# A minibinder for horseshoe crab nucleoredoxin-like protein 2

The starting design is an 82-residue minibinder that rests its third and fourth helices against nucleoredoxin-like protein 2 from Limulus polyphemus. All structures and binding outcomes here come from computer predictions rather than measurements.

Target sequence: MELIKETKLIKRDKSEVEAKEFLRNKDLVGFFFGNRSCPWCLGFTSYLDDIYLKLQKQGASFEVVLISSDDKEEAMFGYMDQMEIGWPAIPFNSDVRQKLIQLYDVQAIPALIVVKKDGTVVTKDGVEELEEKEVEAFSEWSR

Starting design: NEELFEEVEKIFLDEGFSDKDIDKLIEEGLEKIPKPPPPTSSDLDKLFGAFVDFLINNPDLKNKQQKEIIQKLYFVFKRFRR

Modelled complex:
Amino acid sequence: MELIKETKLIKRDKSEVEAKEFLRNKDLVGFFFGNRSCPWCLGFTSYLDDIYLKLQKQGASFEVVLISSDDKEEAMFGYMDQMEIGWPAIPFNSDVRQKLIQLYDVQAIPALIVVKKDGTVVTKDGVEELEEKEVEAFSEWSR
Amino acid sequence: NEELFEEVEKIFLDEGFSDKDIDKLIEEGLEKIPKPPPPTSSDLDKLFGAFVDFLINNPDLKNKQQKEIIQKLYFVFKRFRR
């Protein structure tokens, strides 16, 4: 969490928000690692966004941030536009992207790392857990 | 794997694709898989990728439709992946 507090987040419309403002008073943050060239990432992103929207309608204290491993900025935004995601990304030119990959030892994509606001890792297996439990995954992560 | 292709075909039929277009798409995807032996997980990755590429590059599909089909295919392919 310290790595992200001082950075900006960027939305698919290219508007920016401070990460600490976006994440203020949020119990859980999901760091989603993916790129536009990965078909499995595209498939999971559609599902993740559906569950995210359901959780938001339920008032769940949960936010998602994209950490793109795309090679080009256009590919990162193309991914966000193609999938019409409602959550922001780490800016393409930020070194925080690579720092988060190393911090959580992300070795394969798609990956969803769920953390508490204090930085405690709840799970590194968020993809599988969300697929199995849908919205109930949030309840289990919150305990 | 005939069960996989039956499920894929149903997804595309439900979205309004013709049998002819579905048969062509499946055939083109299969050209990317060695035969025999039975497909490996790498072969399934290539086949899934081919369907996803077709969908995201199809100018006749809206983004919402692309996402819905991709998500359905995602879960079908996950069940058959080894």

Binder residues D45, F48, F77, K78 and R81 surround the target's W40, while binder V52 and I56 lie against target L42. On helix 4, binder Y74 touches target W40, G43, F44 and E131, and binder F75 meets target Y47 and E131. Salt bridges link binder K67 to target E84 and binder K78 to target E131.

Every mutation is in the binder. Each trial is made from, and compared with, the best design so far, called the working design.

## Trial 1: F48L, A50V, Q66K and I70F

What happens when helix 3 trades an aromatic ring for leucine and gains a valine, while helix 4 gains a lysine and a ring?

Result: Predicted binding is improved, and all four mutations enter the working design. Binder I70 only grazes target L42 and G43, whereas the larger F70 lies against target L42, Q82 and M83. Binder L48 keeps the contacts with target P39 and W40, and V50 makes no steady contact. K66 gives up the hydrogen bond to target Q82, but binder N63 forms one. Binder K67 loses its bond to the target M83 backbone. With four simultaneous mutations, none can take the credit.

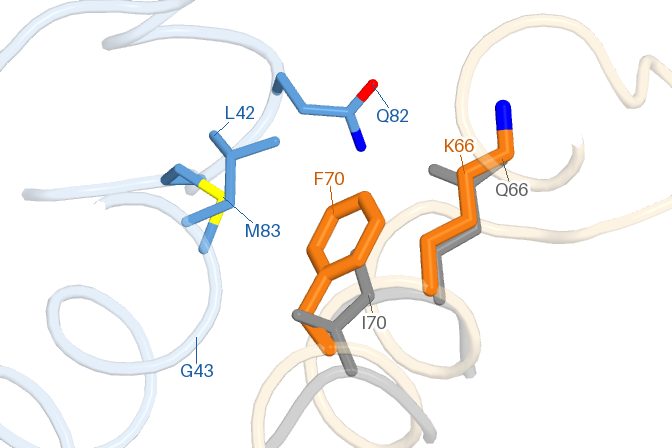
I70F and Q66K near target L42, Q82 and M83, with old side chains in gray, new ones in orange and target residues in blue. Only one of the repeated predictions is pictured each time, with dashes for its possible hydrogen bonds; the text goes by what most predictions agree on, which may be fewer bonds.

## Trial 2: P59V, L61I, F70L and Q71K

How does the design fare with two loop mutations, plus a leucine and a lysine side by side on helix 4?

Result: Predicted binding is unchanged, so the working design stays. Binder L70 retains target L42 and M83 but loses Q82. Binder K71 replaces glutamine's hydrogen bonds to target S46 and D50 with a salt bridge to D50, although binder E68 now sits near that same negative charge. The loop residues make no steady target contact. Gains and losses may cancel.

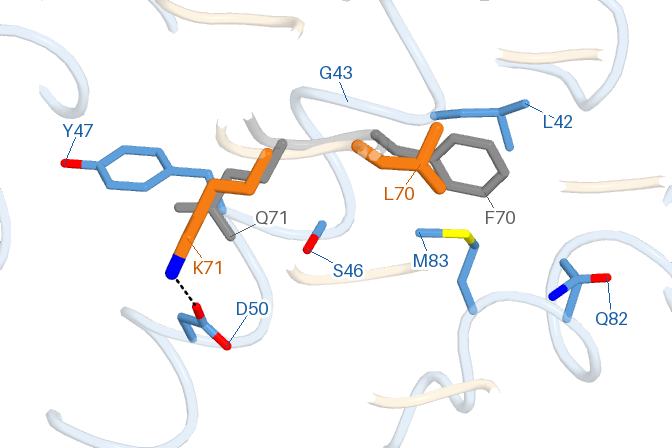
Q71K and F70L near target L42, S46, Y47, D50 and M83.

## Trial 3: L48V, I56E, K66L and E68A

What follows from placing valine and glutamate on helix 3 while removing two charges from helix 4?

Result: The variant is predicted to bind worse and is set aside. Binder V48 still touches target P39 and W40, but E56 loses isoleucine's packing against target L42. Positions 66 and 68 remain marginal, while binder N63 and F70 lose interactions with target Q82. A carboxylate is a poor partner for leucine, making I56E a plausible but unproven cause.

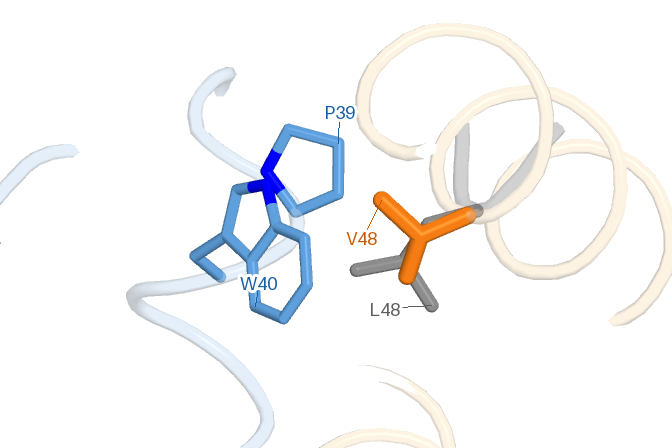
L48V beside target P39 and W40.

## Trial 4: D45P and Y74D

What is the effect of a proline in helix 3 together with an aspartate in helix 4?

Result: Predicted binding is sharply reduced, and neither mutation is kept. Binder Y74 spans target W40, G43 and F44 and hydrogen-bonds to target E131. The short D74 keeps only G43 and brings a negative charge near E131. Binder P45 touches target W40 without aspartate's hydrogen bond, and binder F75 loses target Y47. Lost packing and charge repulsion probably hurt, and proline may also strain the helix.

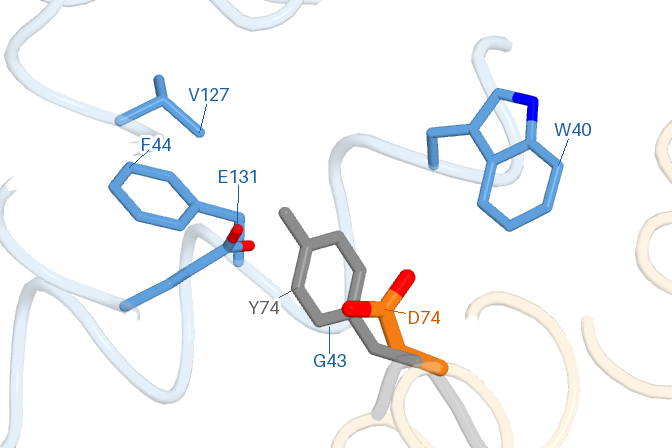
Y74D among target W40, G43, F44 and E131.

## Trial 5: I56V, K66E, E68L and Q71M

How does a smaller residue on helix 3 combine with a charge reversal and two nonpolar replacements on helix 4?

Result: This design is predicted to bind far worse and is dropped. No reliable bound arrangement emerges, so its contacts are unknown. Methionine cannot reproduce binder Q71's hydrogen bonds to target S46 and D50, and valine has less reach toward target L42 than I56. Either could matter, as could the mutations at the peripheral positions 66 and 68.

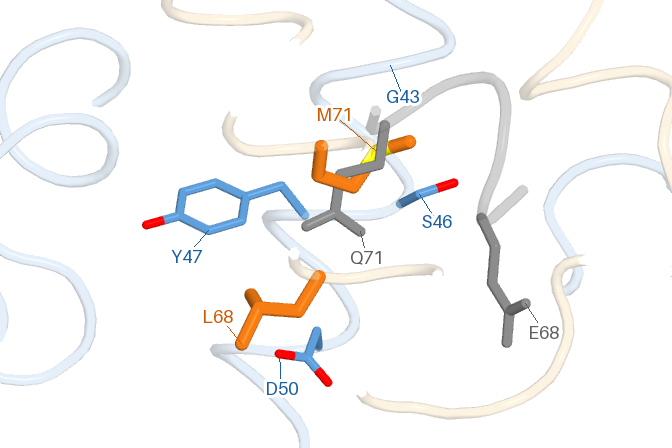
Q71M and E68L near target S46, Y47 and D50.

## Trial 6: F77Y

What does adding a single hydroxyl group to this helix 4 ring do?

Result: It reduces predicted binding, so F77 stays. Both rings lie against target W40, and the contacts do not explain the difference. One possibility is that the hydroxyl is partly shielded from water without finding a hydrogen-bond partner.

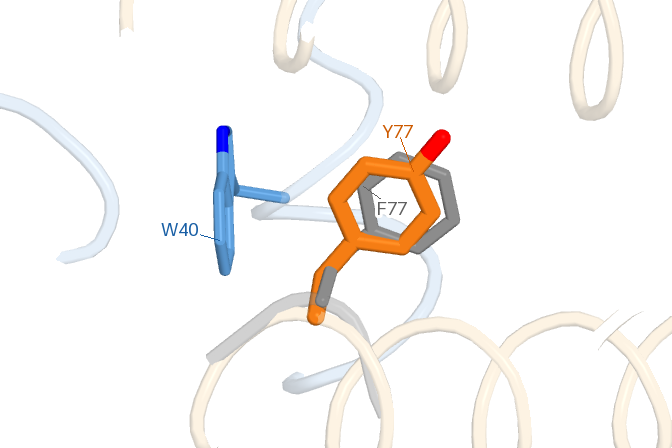
F77Y beside target W40.

## Trial 7: K66F and F75R

What if helix 4 gains a ring at one position and exchanges a ring for arginine at another?

Result: Predicted binding is greatly reduced, and the working design is retained. The variant cannot be placed on the target with confidence. Binder K66 only brushes target Q82, while F75 rests against target Y47 and E131. Arginine might seem a good partner for that glutamate, but losing the ring beside Y47 may cost more. K66F could also contribute.

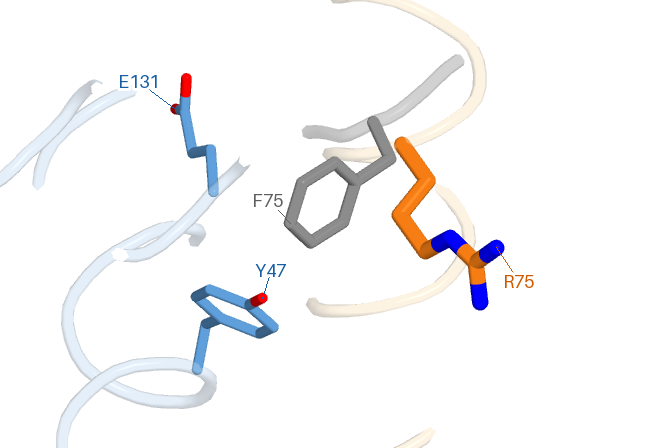
F75R near target Y47 and E131.

## Trial 8: L48Y, F70D and Y74I

How does the design respond to tyrosine on helix 3, with aspartate and isoleucine replacing two helix 4 rings?

Result: It is predicted to bind much worse, and the mutations are discarded. The model finds no dependable pose. Judging from the working design, binder D70 would put a charge beside nonpolar target L42 and M83, I74 could not hydrogen-bond to target E131, and Y48 would add bulk beside target P39 and W40. Their separate effects are unknown.

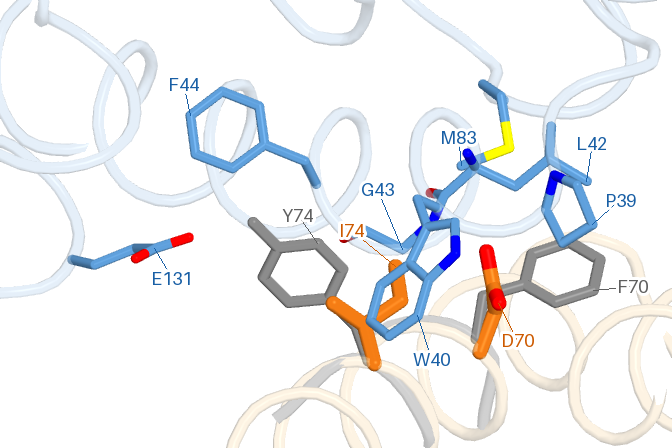
Y74I and F70D, with the variant laid onto the earlier design's pose, near target W40, L42, F44, M83 and E131.

## Trial 9: N1S and K64S

What comes of serines at the start of the chain and early in helix 4?

Result: Predicted binding improves, and both mutations are carried forward. Binder residue 1 makes no steady target contact, and residue 64 only skims target E84 as either lysine or serine. Nearby, binder K67 regains its hydrogen bond to the target M83 backbone. That may help, but the same bond returns in the much poorer variant of trial 4, so it is no guarantee.

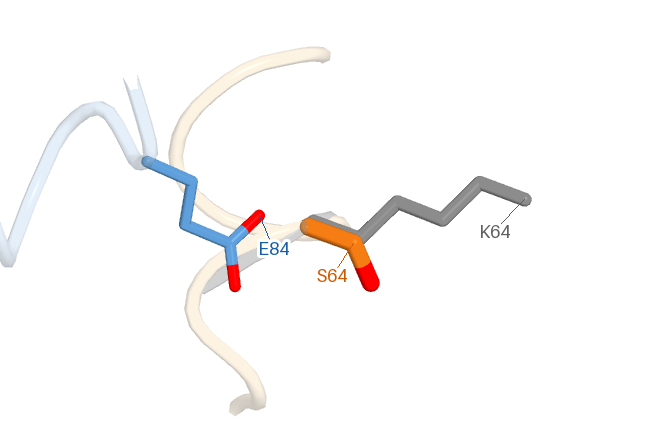
K64S near target E84.

## Trial 10: D45N

What happens when this helix 3 carboxylate becomes an amide of similar size?

Result: The design is predicted to bind better, and N45 joins the working design. Aspartate and asparagine both hydrogen-bond to target W40, so the contacts offer no explanation. A neutral group may be easier to accommodate beside the large indole ring.

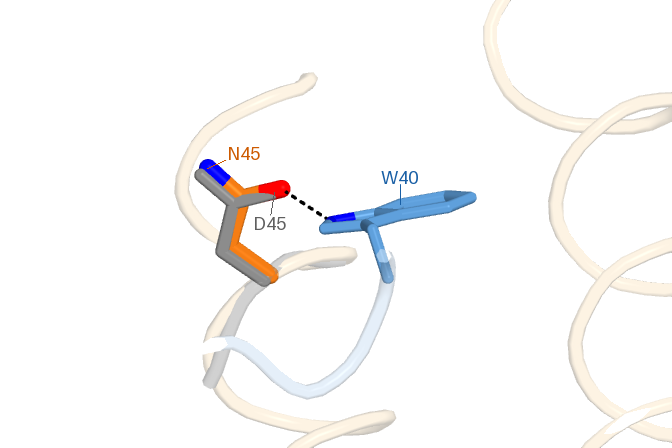
D45N beside target W40.

## Trial 11: L25I, P36G and Q71K

How does lysine at position 71 fare alongside an isoleucine in helix 2 and a glycine in a loop?

Result: Predicted binding is improved, and all three mutations are adopted. Binder K71 exchanges the hydrogen bonds to target S46 and D50 for a salt bridge with D50, while still lying against target S46 and Y47. Binder E68 again comes close to target D50. Positions 25 and 36 make no steady target contact. The salt bridge is an appealing explanation, but it also forms in trial 2 with no net gain, so any benefit seems to depend on the accompanying mutations.

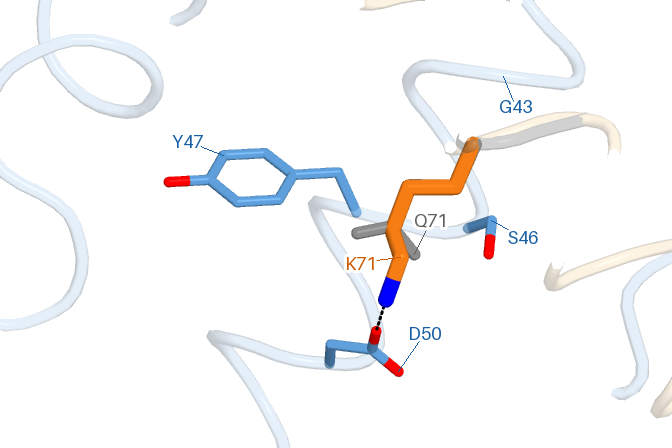
Q71K near target S46, Y47 and D50.

## Trial 12: L13E

What does a negative charge in place of a helix 1 leucine do?

Result: It leaves predicted binding unchanged and is not kept. Neither side chain makes steady contact with the target, which probably explains the tolerance.

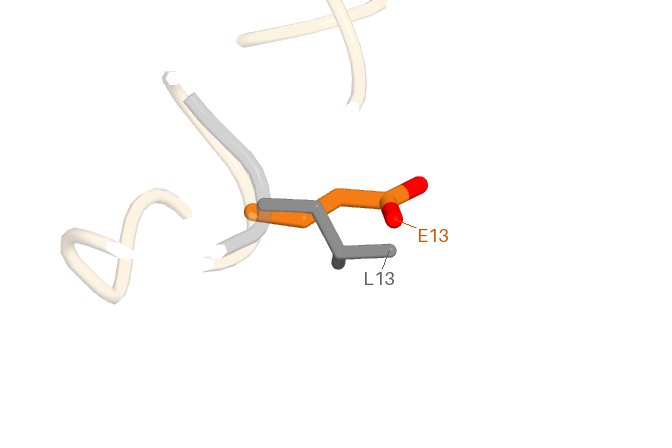
L13E, with no target residue close enough to be drawn.

## Trial 13: F70I

What happens when position 70 returns to its original isoleucine?

Result: Predicted binding stays about the same, and F70 remains. Binder I70 touches target L42 but gives up Q82 and M83, while binder I56 picks up Q82. The ring's extra contacts therefore appear dispensable here, a reason not to credit I70F alone for trial 1.

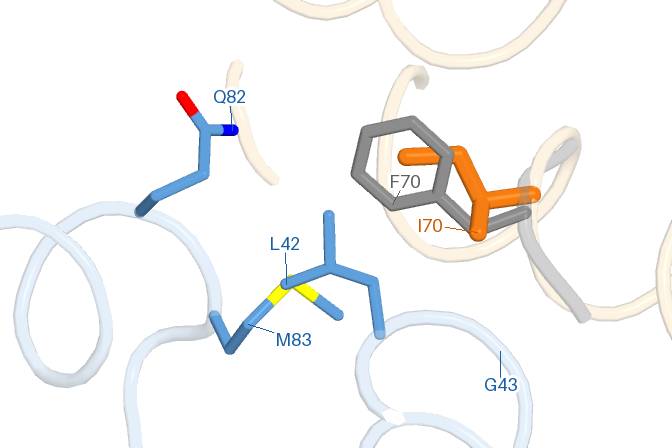
F70I near target L42, Q82 and M83.

## Trial 14: F77L

How does leucine compare with phenylalanine at this helix 4 position?

Result: The two are predicted to bind about equally well, so the working design stands. Binder L77 preserves the contact with target W40. Together with trial 6, this suggests that the position favors a nonpolar side chain but does not need a ring.

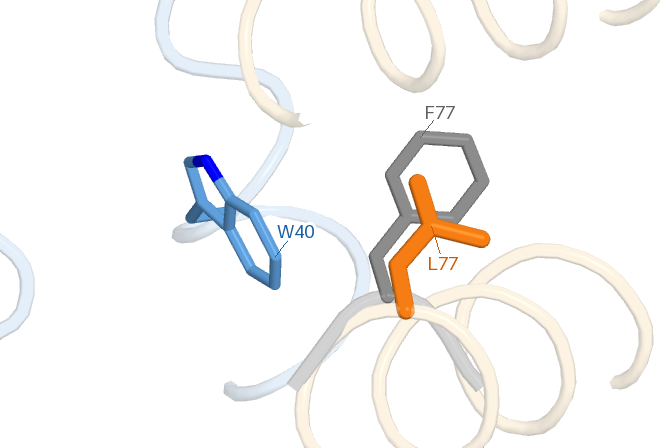
F77L beside target W40.

## Trial 15: L30A, K46E and F77L

What if that leucine comes with an alanine in helix 2 and a charge reversal in helix 3?

Result: There is no clear change in predicted binding, and nothing is carried forward. Binder L77 again rests on target W40, and binder V52 gains contact with target L42. Binder positions 30 and 46 stay out of the interface, consistent with their tolerating these mutations.

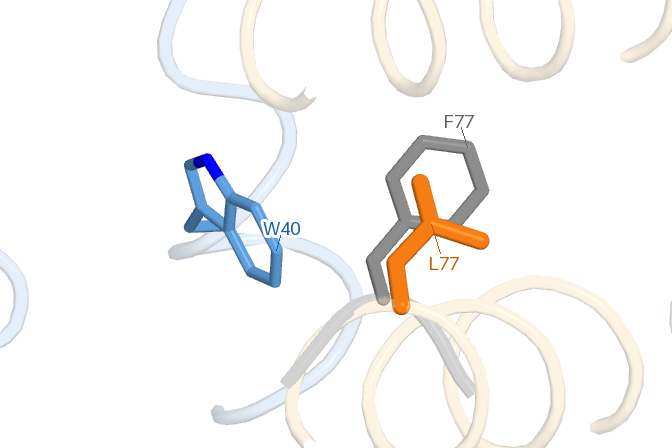
F77L next to target W40.

## Trial 16: E2R, D53S and F54L

What is the effect of reversing a charge in helix 1 and shrinking two neighbors in helix 3?

Result: Predicted binding is essentially unchanged, and the working design stays. None of these binder positions steadily touches the target before or after, so even a changed net charge seems to matter little here.

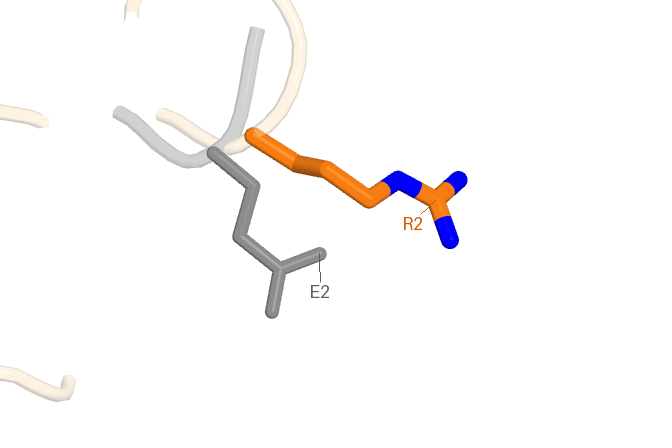
E2R, with no target residue near enough to be drawn.

## Trial 17: L44I, N45D and R82Q

What follows from restoring aspartate at 45, with isoleucine beside it and glutamine ending the chain?

Result: Predicted binding holds level, and the mutations are not adopted. Binder D45 keeps the hydrogen bond to target W40, binder I44 newly grazes that ring, and binder Q82 makes no steady contact. Given trial 10, a loss might be expected. The other mutations may compensate, or asparagine's advantage may depend on context.

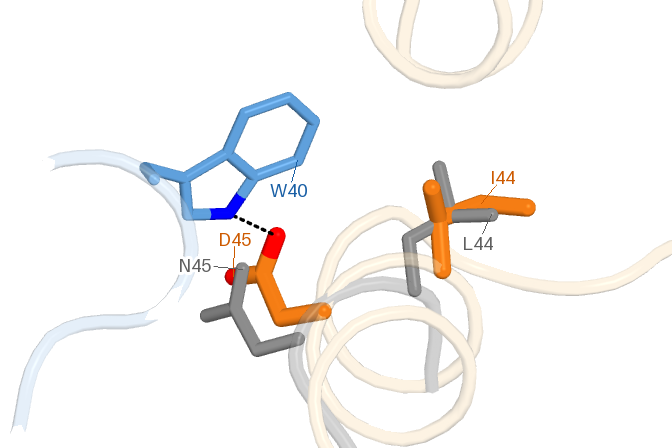
N45D and L44I near target W40.

## Trial 18: K67F, F70H and F75I

How does helix 4 fare with phenylalanine, histidine and isoleucine at these positions?

Result: Predicted binding falls steeply, and the variant is rejected. It has no trustworthy pose. Binder F67 cannot form lysine's salt bridge with target E84 or its side-chain hydrogen bond to the target M83 backbone. H70 would bring polarity toward target L42, and I75 removes the ring beside target Y47. Any of these could contribute.

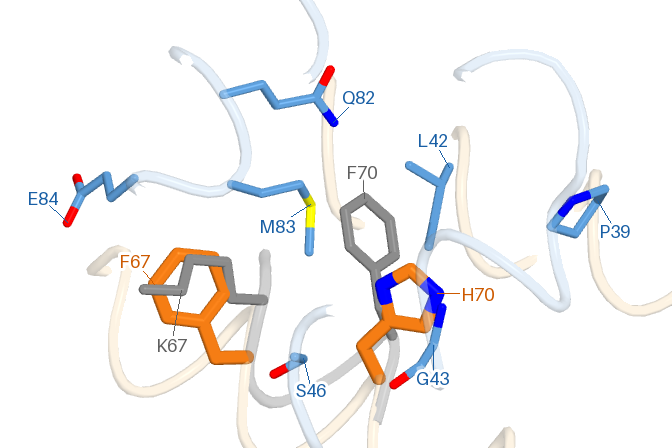
K67F and F70H near target L42, S46, Q82, M83 and E84.

## Trial 19: L48Y, K67S and Y74M

What does tyrosine on helix 3 do when combined with serine and methionine on helix 4?

Result: The variant is predicted to bind far worse and is not kept. The binder shifts on the target. Binder S67 hydrogen-bonds to target D50 instead of holding target M83 and E84, and binder N63 loses target Q82 and E84. Binder M74 touches target F44, Y47 and E131 but loses W40, G43 and the hydrogen bond to E131. Binder Y48 still meets target P39 and W40. The new contacts apparently cannot replace those lost, though no single mutation can be blamed.

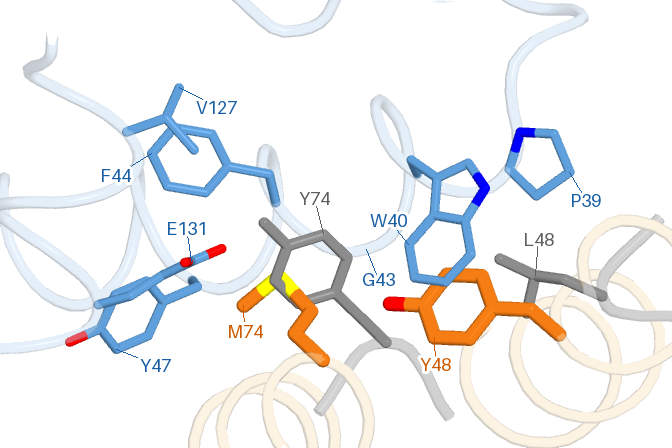
Y74M and L48Y near target P39, W40, F44, Y47 and E131.

## The best design

The best design comes from trial 11 and carries N1S, L25I, P36G, D45N, F48L, A50V, K64S, Q66K, I70F and Q71K. It is predicted to bind far better than the starting design, with a confidently modelled interface.

Final design: SEELFEEVEKIFLDEGFSDKDIDKIIEEGLEKIPKGPPPTSSDLNKLLGVFVDFLINNPDLKNSQKKEIFKKLYFVFKRFRR

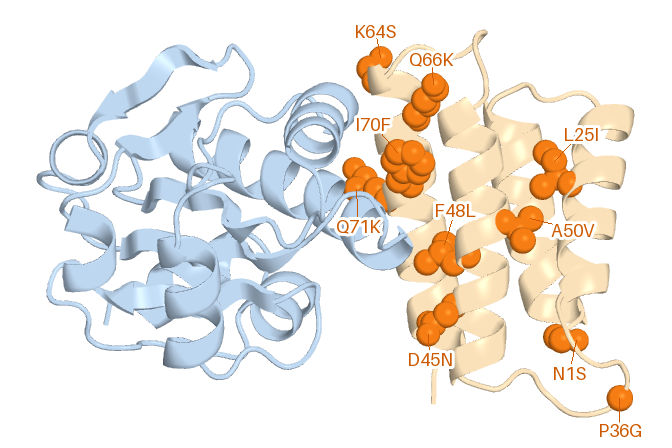
The whole final complex, with the target in pale blue, the binder in pale orange and side chains that differ from the start as orange spheres.

## What this target wants from a binder

The predictions favor mostly nonpolar cover around target P39, W40 and L42. Leucine suits binder position 48, valine 52 and isoleucine 56, while 70 accepts phenylalanine or isoleucine and 77 accepts phenylalanine or leucine. Position 45 supplies a hydrogen bond to target W40, with some preference for asparagine.

Binder Y74 and F75 appear to carry the center of the interface, covering target W40, F44 and Y47, with Y74 also hydrogen-bonding to target E131. Lysines complement the surrounding acids: binder K67 pairs with target E84, K71 with D50 and K78 with E131. Every variant replacing K67, Y74 or F75 is predicted to bind far worse, although each also carries other mutations.

The predictions argue against tyrosine at binder position 77 and, less directly, against acids at 56, 70 or 74, proline at 45, and methionine in place of a polar residue at 71. Most mutations away from the interface appear tolerated, and extra contacts alone do not ensure better predicted binding.